# Fitting an antibody to a bacterial bS18-alanine N-acetyltransferase

A phenylalanine on a helix marks this site on the bacterial ribosomal protein bS18-alanine N-acetyltransferase. Around it lie aliphatic side chains and charged residues of both signs. The binder is an antibody Fv, with its heavy and light chains each numbered sequentially. All structures and outcomes here come from computation, not from experiment.

Target sequence: MNIRASEETDLARILQIENSVFQNSAWTRAMISDELTLNVDRKTWVIDSNKELVGYCMLRYGPNEVHLVNMAVDPSLQKMGIGKKLLIHFLDNIPKYSSAYLEVKRGNFPAIKLYLNAGFKDISIREGYYPDGEDAIVMCLNK

Starting design: VH: EVQLQQSGAELVRPGALVKLSCKASGFTITDFYIHWVKQRPEQGLELIGWINASGGKIIYDPKFQDKASITADTSSNTAYLQLSSLTSEDTAVYYCARGTLLSVRYWGQGTTLTVSS VL: DIKMTQSPSSMSASLGESVTITCKASRDIEGPLSWYQQKPWKSPKTLIYYEGILEDGVPSRFSGSGSGQDYSLTISSLESDDTATYYCLQANNKLYTFGSGTKLELK

Predicted structure:
């Protein structure tokens, strides 16, 4: 498996995974395309398996902080540690002494367990954060 | 320092109403759920319910739906538990606790309520 | 709703022994399960959350495991300070359910 920076040609495959994983909560094509645009305040890492993109994580940067704004793995390849590999790569590639932040649906227990095992801690609740009315748990890790 | 300071012990008559308080320090109650838990003498822990003070969402265990009223005052950073129509079954220690849906981690010291017949 | 059946209800053990306390859910749970220690006249103290993650400051001789309906807390190398009542808590939905408790005494 190989982790690399995203390319413009990744858009179609990322959208396929995005819609498969998030369905009605999926980001739009325009939102995904905007995250893939080269800019100093954002980065998208992708992971390839057998020459096919199978997962991604999207990051936004600020002063001394980074926000994991979106992450997904092809549902057919889940439980193969791909999410963990992306998460480790993300954490290894942020500045020392930075704070990493994310939001996760309160009912997404597999993702929450992944983040807890990586050292993230829950720091607050955002009521009704997601379009379906689900609450978000805000988690933070300090490097 | 995260702390939950609960009001003092109460001795009340049957049929009365009591309001217990839980003052938070070291965090803002709108950022977490505040839970209320009952423990009768020599018995286990029971969830009464919880409040999300930011949106005012309250969840009660059905067992306590007609017994308990949970509120919060964000200006004083304090949660409240009101118990009505008190009976000897309400004699217990009442805890408030801070948590998310992941865990309940920080507990108040408890308030002892005695309902004398 | 989900009922948590905790066993044993009480037990005695010797210093240095290893003990296991179990909680069984009335149906499969996929959500977080936590373990608490409570000493007489004290509020509960969190030991383990999300099945097996130790709370800060909790000794590594405490461990948790399980999945589905069956969960356990293991305390290795018992110390006198471990005399307490232990509770599990499931938070599979917005209504939390505590186990009935296990009172542990040292011989």
């Amino acid at each position: 498996m190989n982790i690399r920076a995203s390319e413009e040609t990744d858009l179609a495959r990322i959208l396929q995974i995005e819609n498969s994983v998030f369905q009605n909560s999926a980001w739009t094509r325009a939102m995904i395309s905007d995250e893939l645009t080269l800019n100093v305040d954002r980065k998208t890492w992708v992971i390839d398996s057998n020459k096919e993109l199978v997962g991604y994580c999207m990051l936004r940067y600020g002063p001394n902080e980074v926000h994991l704004v979106n992450m997904a793995v092809d549902p057919s390849l889940q439980k193969m540690g791909i999410g963990k590999k992306l998460l480790i790569h993300f954490l290894d590639n942020i500045p020392k002494y930075s704070s990493a932040y994310l939001e996760v649906k309160r009912g997404n227990f597999p993702a929450i367990k992944l983040y807890l095992n990586a050292g993230f801690k829950d720091i607050s609740i955002r009521e009704g954060y997601y379009p379906d009315g689900e609450d978000a748990i805000v988690m933070c890790l300090n490097k | 320092e995260v702390q939950l300071q609960q009001s003092g012990a109460e001795l009340v008559r049957p049929g009365a109403l009591v309001k217990l308080s839980c003052k938070a320090s070291g965090f803002t109650i709108t950022d977490f759920y505040i839970h209320w838990v009952k423990q009768r003498p020599e018995q286990g822990l029971e969830l009464i319910g919880w409040i999300n003070a930011s949106g005012g969402k309250i969840i009660y265990d059905p067992k306590f739906q007609d017994k308990a009223s949970i509120t919060a005052d964000t200006s004083s950073n304090t949660a409240y538990l009101q118990l009505s129509s008190l009976t000897s079954e309400d004699t217990a220690v009442y805890y408030c606790a801070r948590g998310t849906l992941l865990s309940v981690r920080y507990w108040g010291q408890g308030t002892t309520l005695t309902v004398s017949s | 709703d989900i009922k948590m059946t905790q066993s044993p209800s009480s037990m005695s053990a010797s210093l240095g022994e290893s003990v296991t306390i179990t909680c069984k859910a009335s149906r499969d749970i996929e959500g977080p399960l936590s373990w608490y220690q409570q000493k007489p006249w004290k509020s509960p103290k969190t030991l383990i959350y999300y099945e097996g993650i130790l709370e800060d400051g909790v000794p590594s001789r405490f461990s948790g495991s399980g999945s589905g309906q069956d969960y356990s807390l293991t305390i290795s190398s018992l110390e006198s300070d471990d005399t307490a009542t232990y509770y599990c808590l499931q938070a599979n939905n917005k209504l939390y359910t505590f186990g009935s408790g296990t009172k542990l005494e040292l011989k």

At the start, the light chain covers the target helix bearing F109, I112, K113 and L116. The heavy chain lies along target D122 to I125 and reaches the loop residues E127 and D135. Each step modifies the parent, meaning the best design so far.

## Heavy N52R and light Y50R

Heavy N52 hydrogen-bonds to target E127. Light Y50 lies against target F109, I112, K113 and L116 and hydrogen-bonds to the F109 backbone. What happens when both become arginine?

Result: Predicted binding is much weaker, and the parent stays. The variant has no reliable pose from which to read contacts. Arginine at light 50 may fit poorly, as it removes an aromatic ring and brings positive charge toward target K113, but either replacement could be responsible.

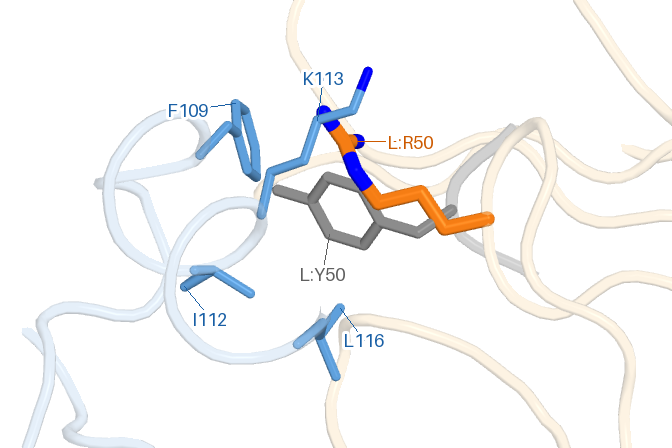
Light Y50R, overlaid on the parent's pose near target F109, I112, K113 and L116, with the old side chain gray, the new one orange and target residues blue. Here and below, any dashes link polar atoms that lie close in one sampled model; the text follows the consensus of the predictions, so the two can differ.

## Heavy G55T and light I53T

The backbone of heavy G55 hydrogen-bonds to target E127, while light I53 rests on target L116. How does threonine fare at both positions?

Result: The pair is computed to be unfavorable and is dropped. Its placement on the target is uncertain. A branched residue may strain the turn at heavy 55, and a hydroxyl may be a poorer partner for target L116.

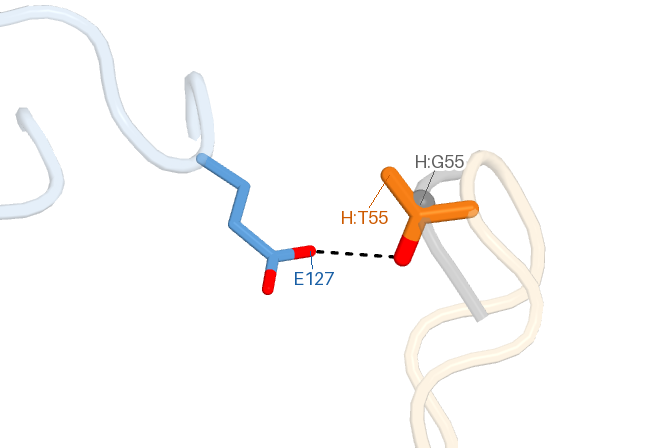
Heavy G55T beside target E127.

## Light N92W

Light N92, in CDR-L3, only grazes target F109. What does a tryptophan do here?

Result: Predicted binding is essentially unchanged, so the parent keeps its asparagine. The new ring does settle against target F109, but added contact alone is evidently not enough.

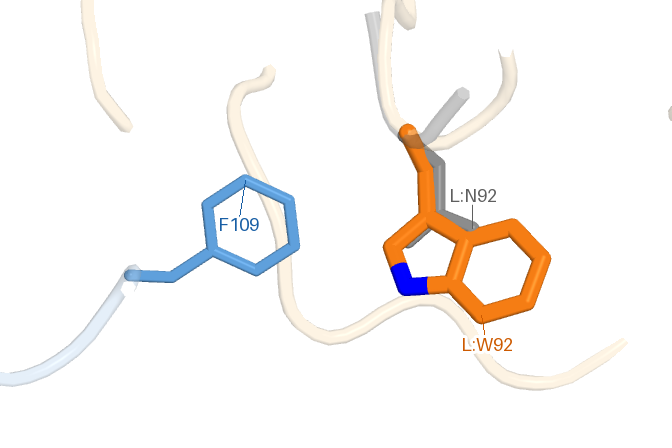
Light N92W beside target F109.

## Heavy Y33F, S54Y and G55F

Heavy Y33 covers target I125 and hydrogen-bonds to target D135. Heavy S54 brushes target E127, to which the G55 backbone is bonded. What follows from these aromatic replacements?

Result: Predicted binding is greatly reduced, and none is kept. No dependable pose emerges. Phenylalanine lacks the hydroxyl with which heavy Y33 can bond to an acid, and the bulky rings in CDR-H2 may crowd target E127.

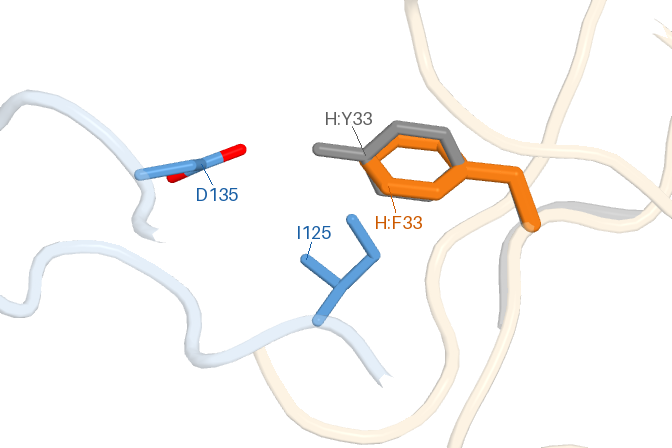
Heavy Y33F, overlaid on the parent's pose near target I125 and D135.

## Light N92F

Light N92 still makes only glancing contact with target F109. How does phenylalanine fare in its place?

Result: Predicted binding is stronger, and this becomes the parent. Light F92 packs against target F109 and forms a backbone hydrogen bond with target R106. Light K94 gains a salt bridge to target D135, while heavy G55 loses its bond to target E127. Tryptophan also reached F109, so the advantage may be that a smaller ring lets the loop seat against R106.

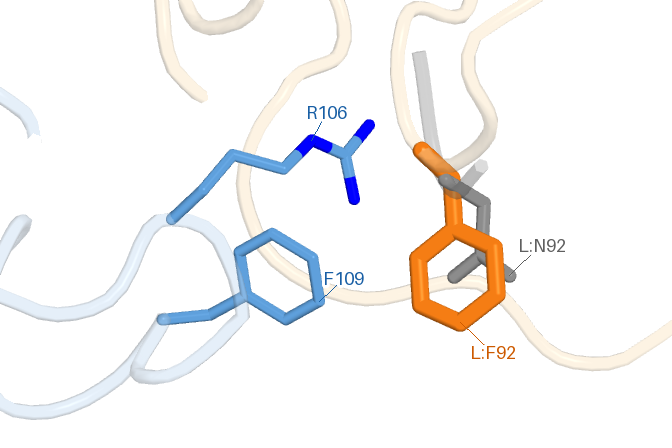
Light N92F with target R106 and F109.

## Heavy K57R, light G52D and light K94Y

Heavy K57 leans on target E127, light G52 has no lasting contact, and light K94 pairs with target D135. What do arginine, aspartate and tyrosine, respectively, bring?

Result: The combination is computed to be favorable, and all three are carried forward. Heavy R57 forms salt bridges with target E127 and D135, and light D52 forms one with target K113. Light Y94 lies against target R106 and hydrogen-bonds to D135. Matching charges at both ends of the site plausibly helps, though no replacement can be credited alone.

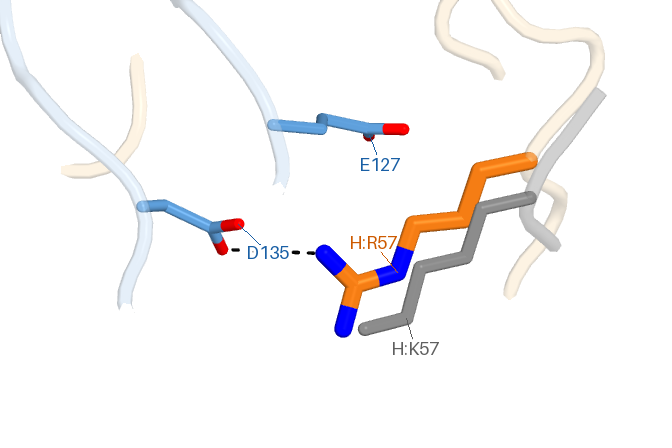
Heavy K57R with target E127 and D135.

## Heavy L101I, light D52Q and light F92W

Heavy L101 touches target R106, I125, D135 and I137. Light D52 pairs with target K113, and light F92 sits on target F109. Both L101 and F92 have backbone hydrogen bonds with R106. How do closely related side chains behave?

Result: Predicted binding is far weaker, with no trustworthy pose, and the parent stands. Glutamine gives up the charge facing target K113, isoleucine branches closer to the backbone, and tryptophan needs more room. Any of these could contribute, although tryptophan was tolerated in the starting design.

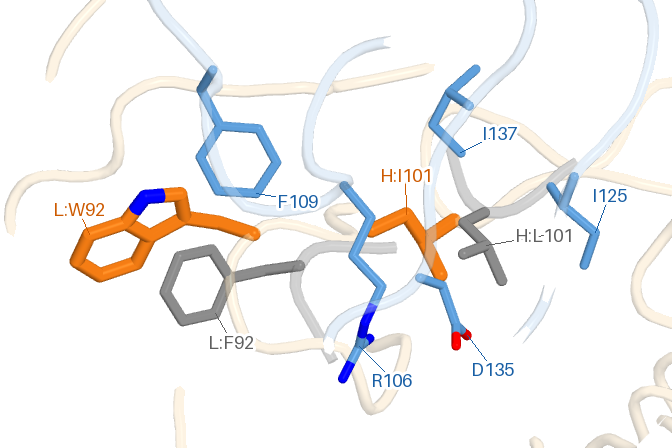
Heavy L101I and light F92W among target R106, F109, I125, D135 and I137.

## Heavy L101F, light Y50H and light Y96F

Heavy L101 sits between target R106 and the I125 and I137 patch. Light Y50 spans the target helix from F109 to L116, and light Y96 skims R106. What do these new rings do?

Result: Predicted binding is reduced, and the set is discarded. Heavy F101 keeps most of leucine's contacts, and light F96 still skims target R106. Light H50 holds target K113 and L116 but loses F109 and I112. Heavy L102 picks up target F109, while light D56 loses its salt bridge to target K121. Thinner coverage of the helix is one possible cause.

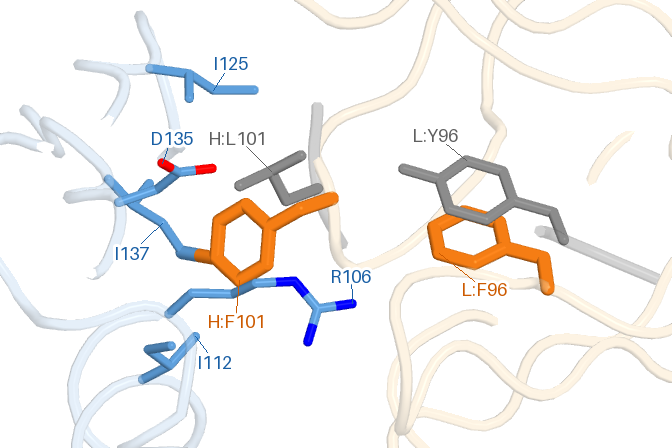
Heavy L101F and light Y96F among target R106, I112, I125, D135 and I137.

## Heavy G99A, light E30H and light P32F

Heavy G99 has no regular partner on the target. Light E30 grazes target F109, and light P32 rests against it. What comes of alanine, histidine and phenylalanine, respectively?

Result: Predicted binding is improved, giving a new parent. Light H30 and F32 both meet target F109, F32 also reaches target R106, and heavy A99 brushes target I125. Light Y50 leaves F109 and gains a backbone hydrogen bond with target K113. Surrounding F109 with rings probably helps, but the three replacements are not tested separately.

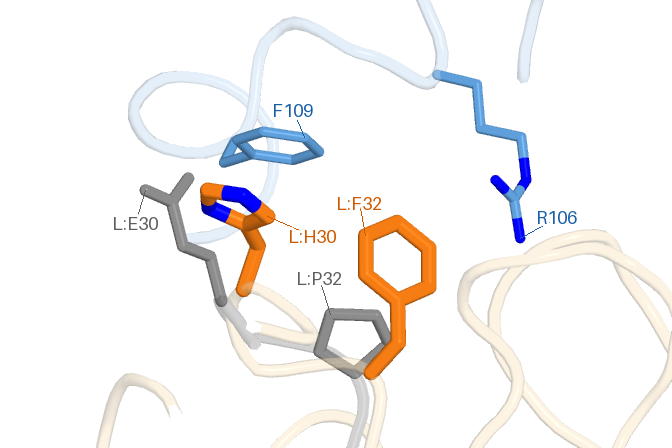
Light P32F and E30H with target R106 and F109.

## Light G31S and N93S

Neither light G31 nor light N93 keeps up any contact with the target. What is the effect of serine at both?

Result: Predicted binding is stronger, and both serines join the parent. Light S31 remains out of contact, and light S93 just grazes target R106. The contacts do not explain the gain, which might come from loop shape.

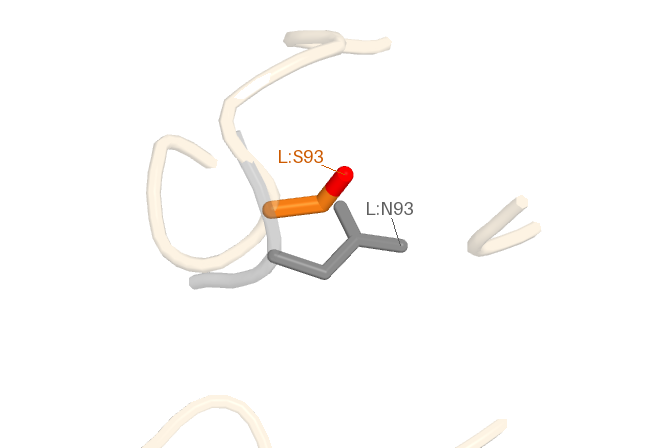
Light N93S, with no target residue near enough to draw.

## Light E51A and Y94K

Light E51 forms a salt bridge with target K113. Light Y94 lies on target R106 and hydrogen-bonds to target D135. What happens with alanine at 51 and the original lysine at 94?

Result: This pair is computed to be unfavorable, so the parent is retained. Neither new residue holds a steady contact, and light Y50 loses its backbone bond with target K113. Lysine does not recover its earlier pairing with target D135. The cost probably reflects lost polar contacts, at either position or both.

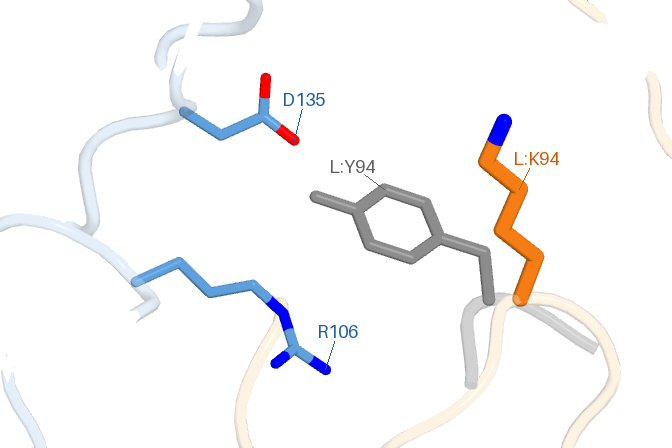
Light Y94K with target R106 and D135.

## Heavy L101P

In the current parent, heavy L101 contacts target R106, I125 and I137. How does proline behave at this point in CDR-H3?

Result: Predicted binding is about the same, and leucine stays. Proline leaves R106 and lies along target D122 to I125, still touching I137. Heavy L102 gains a backbone hydrogen bond with target D122, while heavy D31 loses its bond with target I125. Gains and losses appear to cancel.

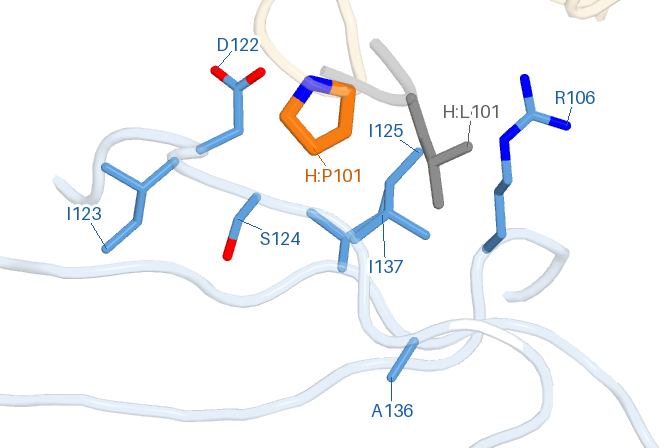
Heavy L101P with target R106, D122 to I125, A136 and I137.

## Light Y49E

Light Y49, a framework residue, lightly touches target L116, K121 and D122. What does glutamate do among these mixed neighbors?

Result: Predicted binding is weaker, and tyrosine is kept. Light E49 ends up near target D122 and forms no salt bridge with K121. Repulsion between the acids is the likely reason, even though heavy R105 no longer sits close to the like-charged target K121.

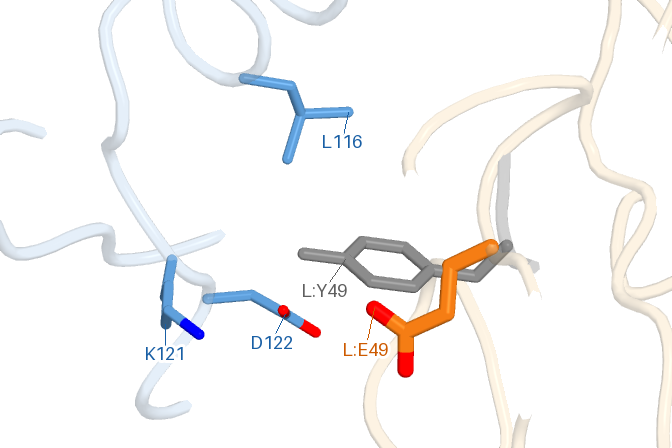
Light Y49E with target L116, K121 and D122.

## Heavy D31M, light Y50E and light D52E

Heavy D31 bonds backbone to backbone with target I125. Light Y50 covers target I112, K113 and L116, with hydrogen bonds involving F109 and K113. Light D52 pairs with K113. What follows from methionine at heavy 31 and glutamate at both light positions?

Result: Predicted binding is sharply reduced, and the parent is unchanged. Heavy M31 touches target S124 but loses the I125 bond. Light E52 preserves the salt bridge, whereas light E50 retains only target L116. Losing the tyrosine's broad contact is a plausible cause, though the heavy-chain change may share in it.

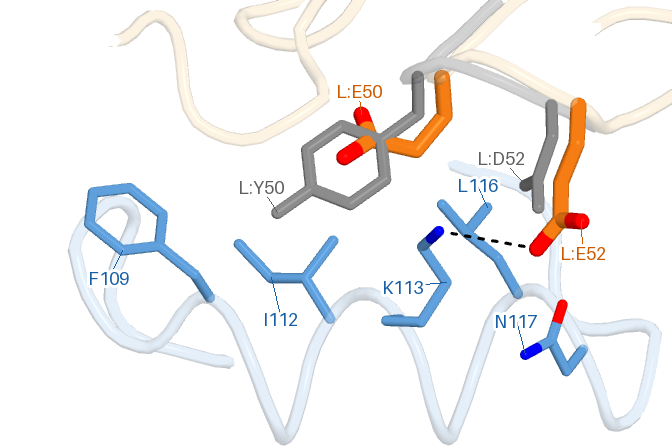
Light Y50E and D52E along target F109, I112, K113, L116 and N117.

## The final design

The best design is the parent formed by light G31S and N93S. It also carries heavy K57R and G99A and light E30H, P32F, G52D, N92F and K94Y. Its predicted binding is much stronger than that of the starting design, and the modelled interface has moderate confidence.

Final design: VH: EVQLQQSGAELVRPGALVKLSCKASGFTITDFYIHWVKQRPEQGLELIGWINASGGRIIYDPKFQDKASITADTSSNTAYLQLSSLTSEDTAVYYCARATLLSVRYWGQGTTLTVSS VL: DIKMTQSPSSMSASLGESVTITCKASRDIHSFLSWYQQKPWKSPKTLIYYEDILEDGVPSRFSGSGSGQDYSLTISSLESDDTATYYCLQAFSYLYTFGSGTKLELK

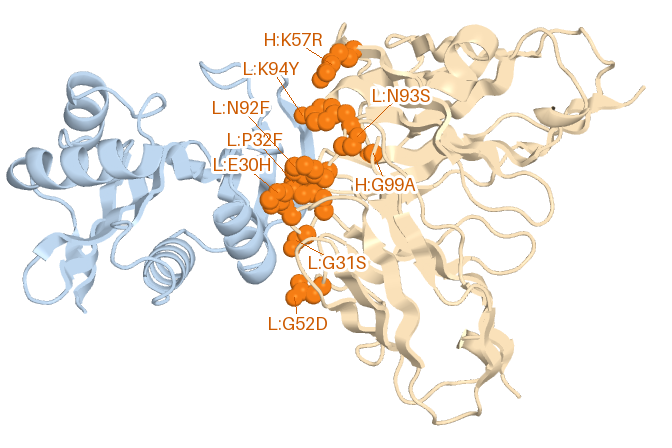
The whole final complex, with the target pale blue, the binder pale orange and side chains that differ from the start shown as orange spheres.

## What this target wants from a binder

The predictions favor rings around target F109 and R106, supplied by light H30, F32, F92 and Y94. The best isolated evidence is at light 92, where phenylalanine helps and tryptophan makes no difference.

Along the target helix, they favor tyrosine at light 50, with light I53 and heavy L102 providing nonpolar cover for target L116. Every step that replaces light Y50 fares worse, though each includes other changes. Acids at light 51 and 52 face target K113, and light D56 faces target K121.

On the strands, heavy L101 covers target I125 and I137, with proline a comparable alternative. Heavy D31 supplies a backbone bond to I125, and heavy T100 and R105 engage target D122. Target E127 and D135 suit hydrogen-bond donors such as heavy Y33, heavy N52 and light Y94. Heavy R57 stays against E127, although its salt bridges are absent from the final model.

The predictions argue against an acid at light 49, beside target D122. More tentatively, they disfavor replacing heavy G55 with larger residues or stripping the polar groups that meet target K113 and D135.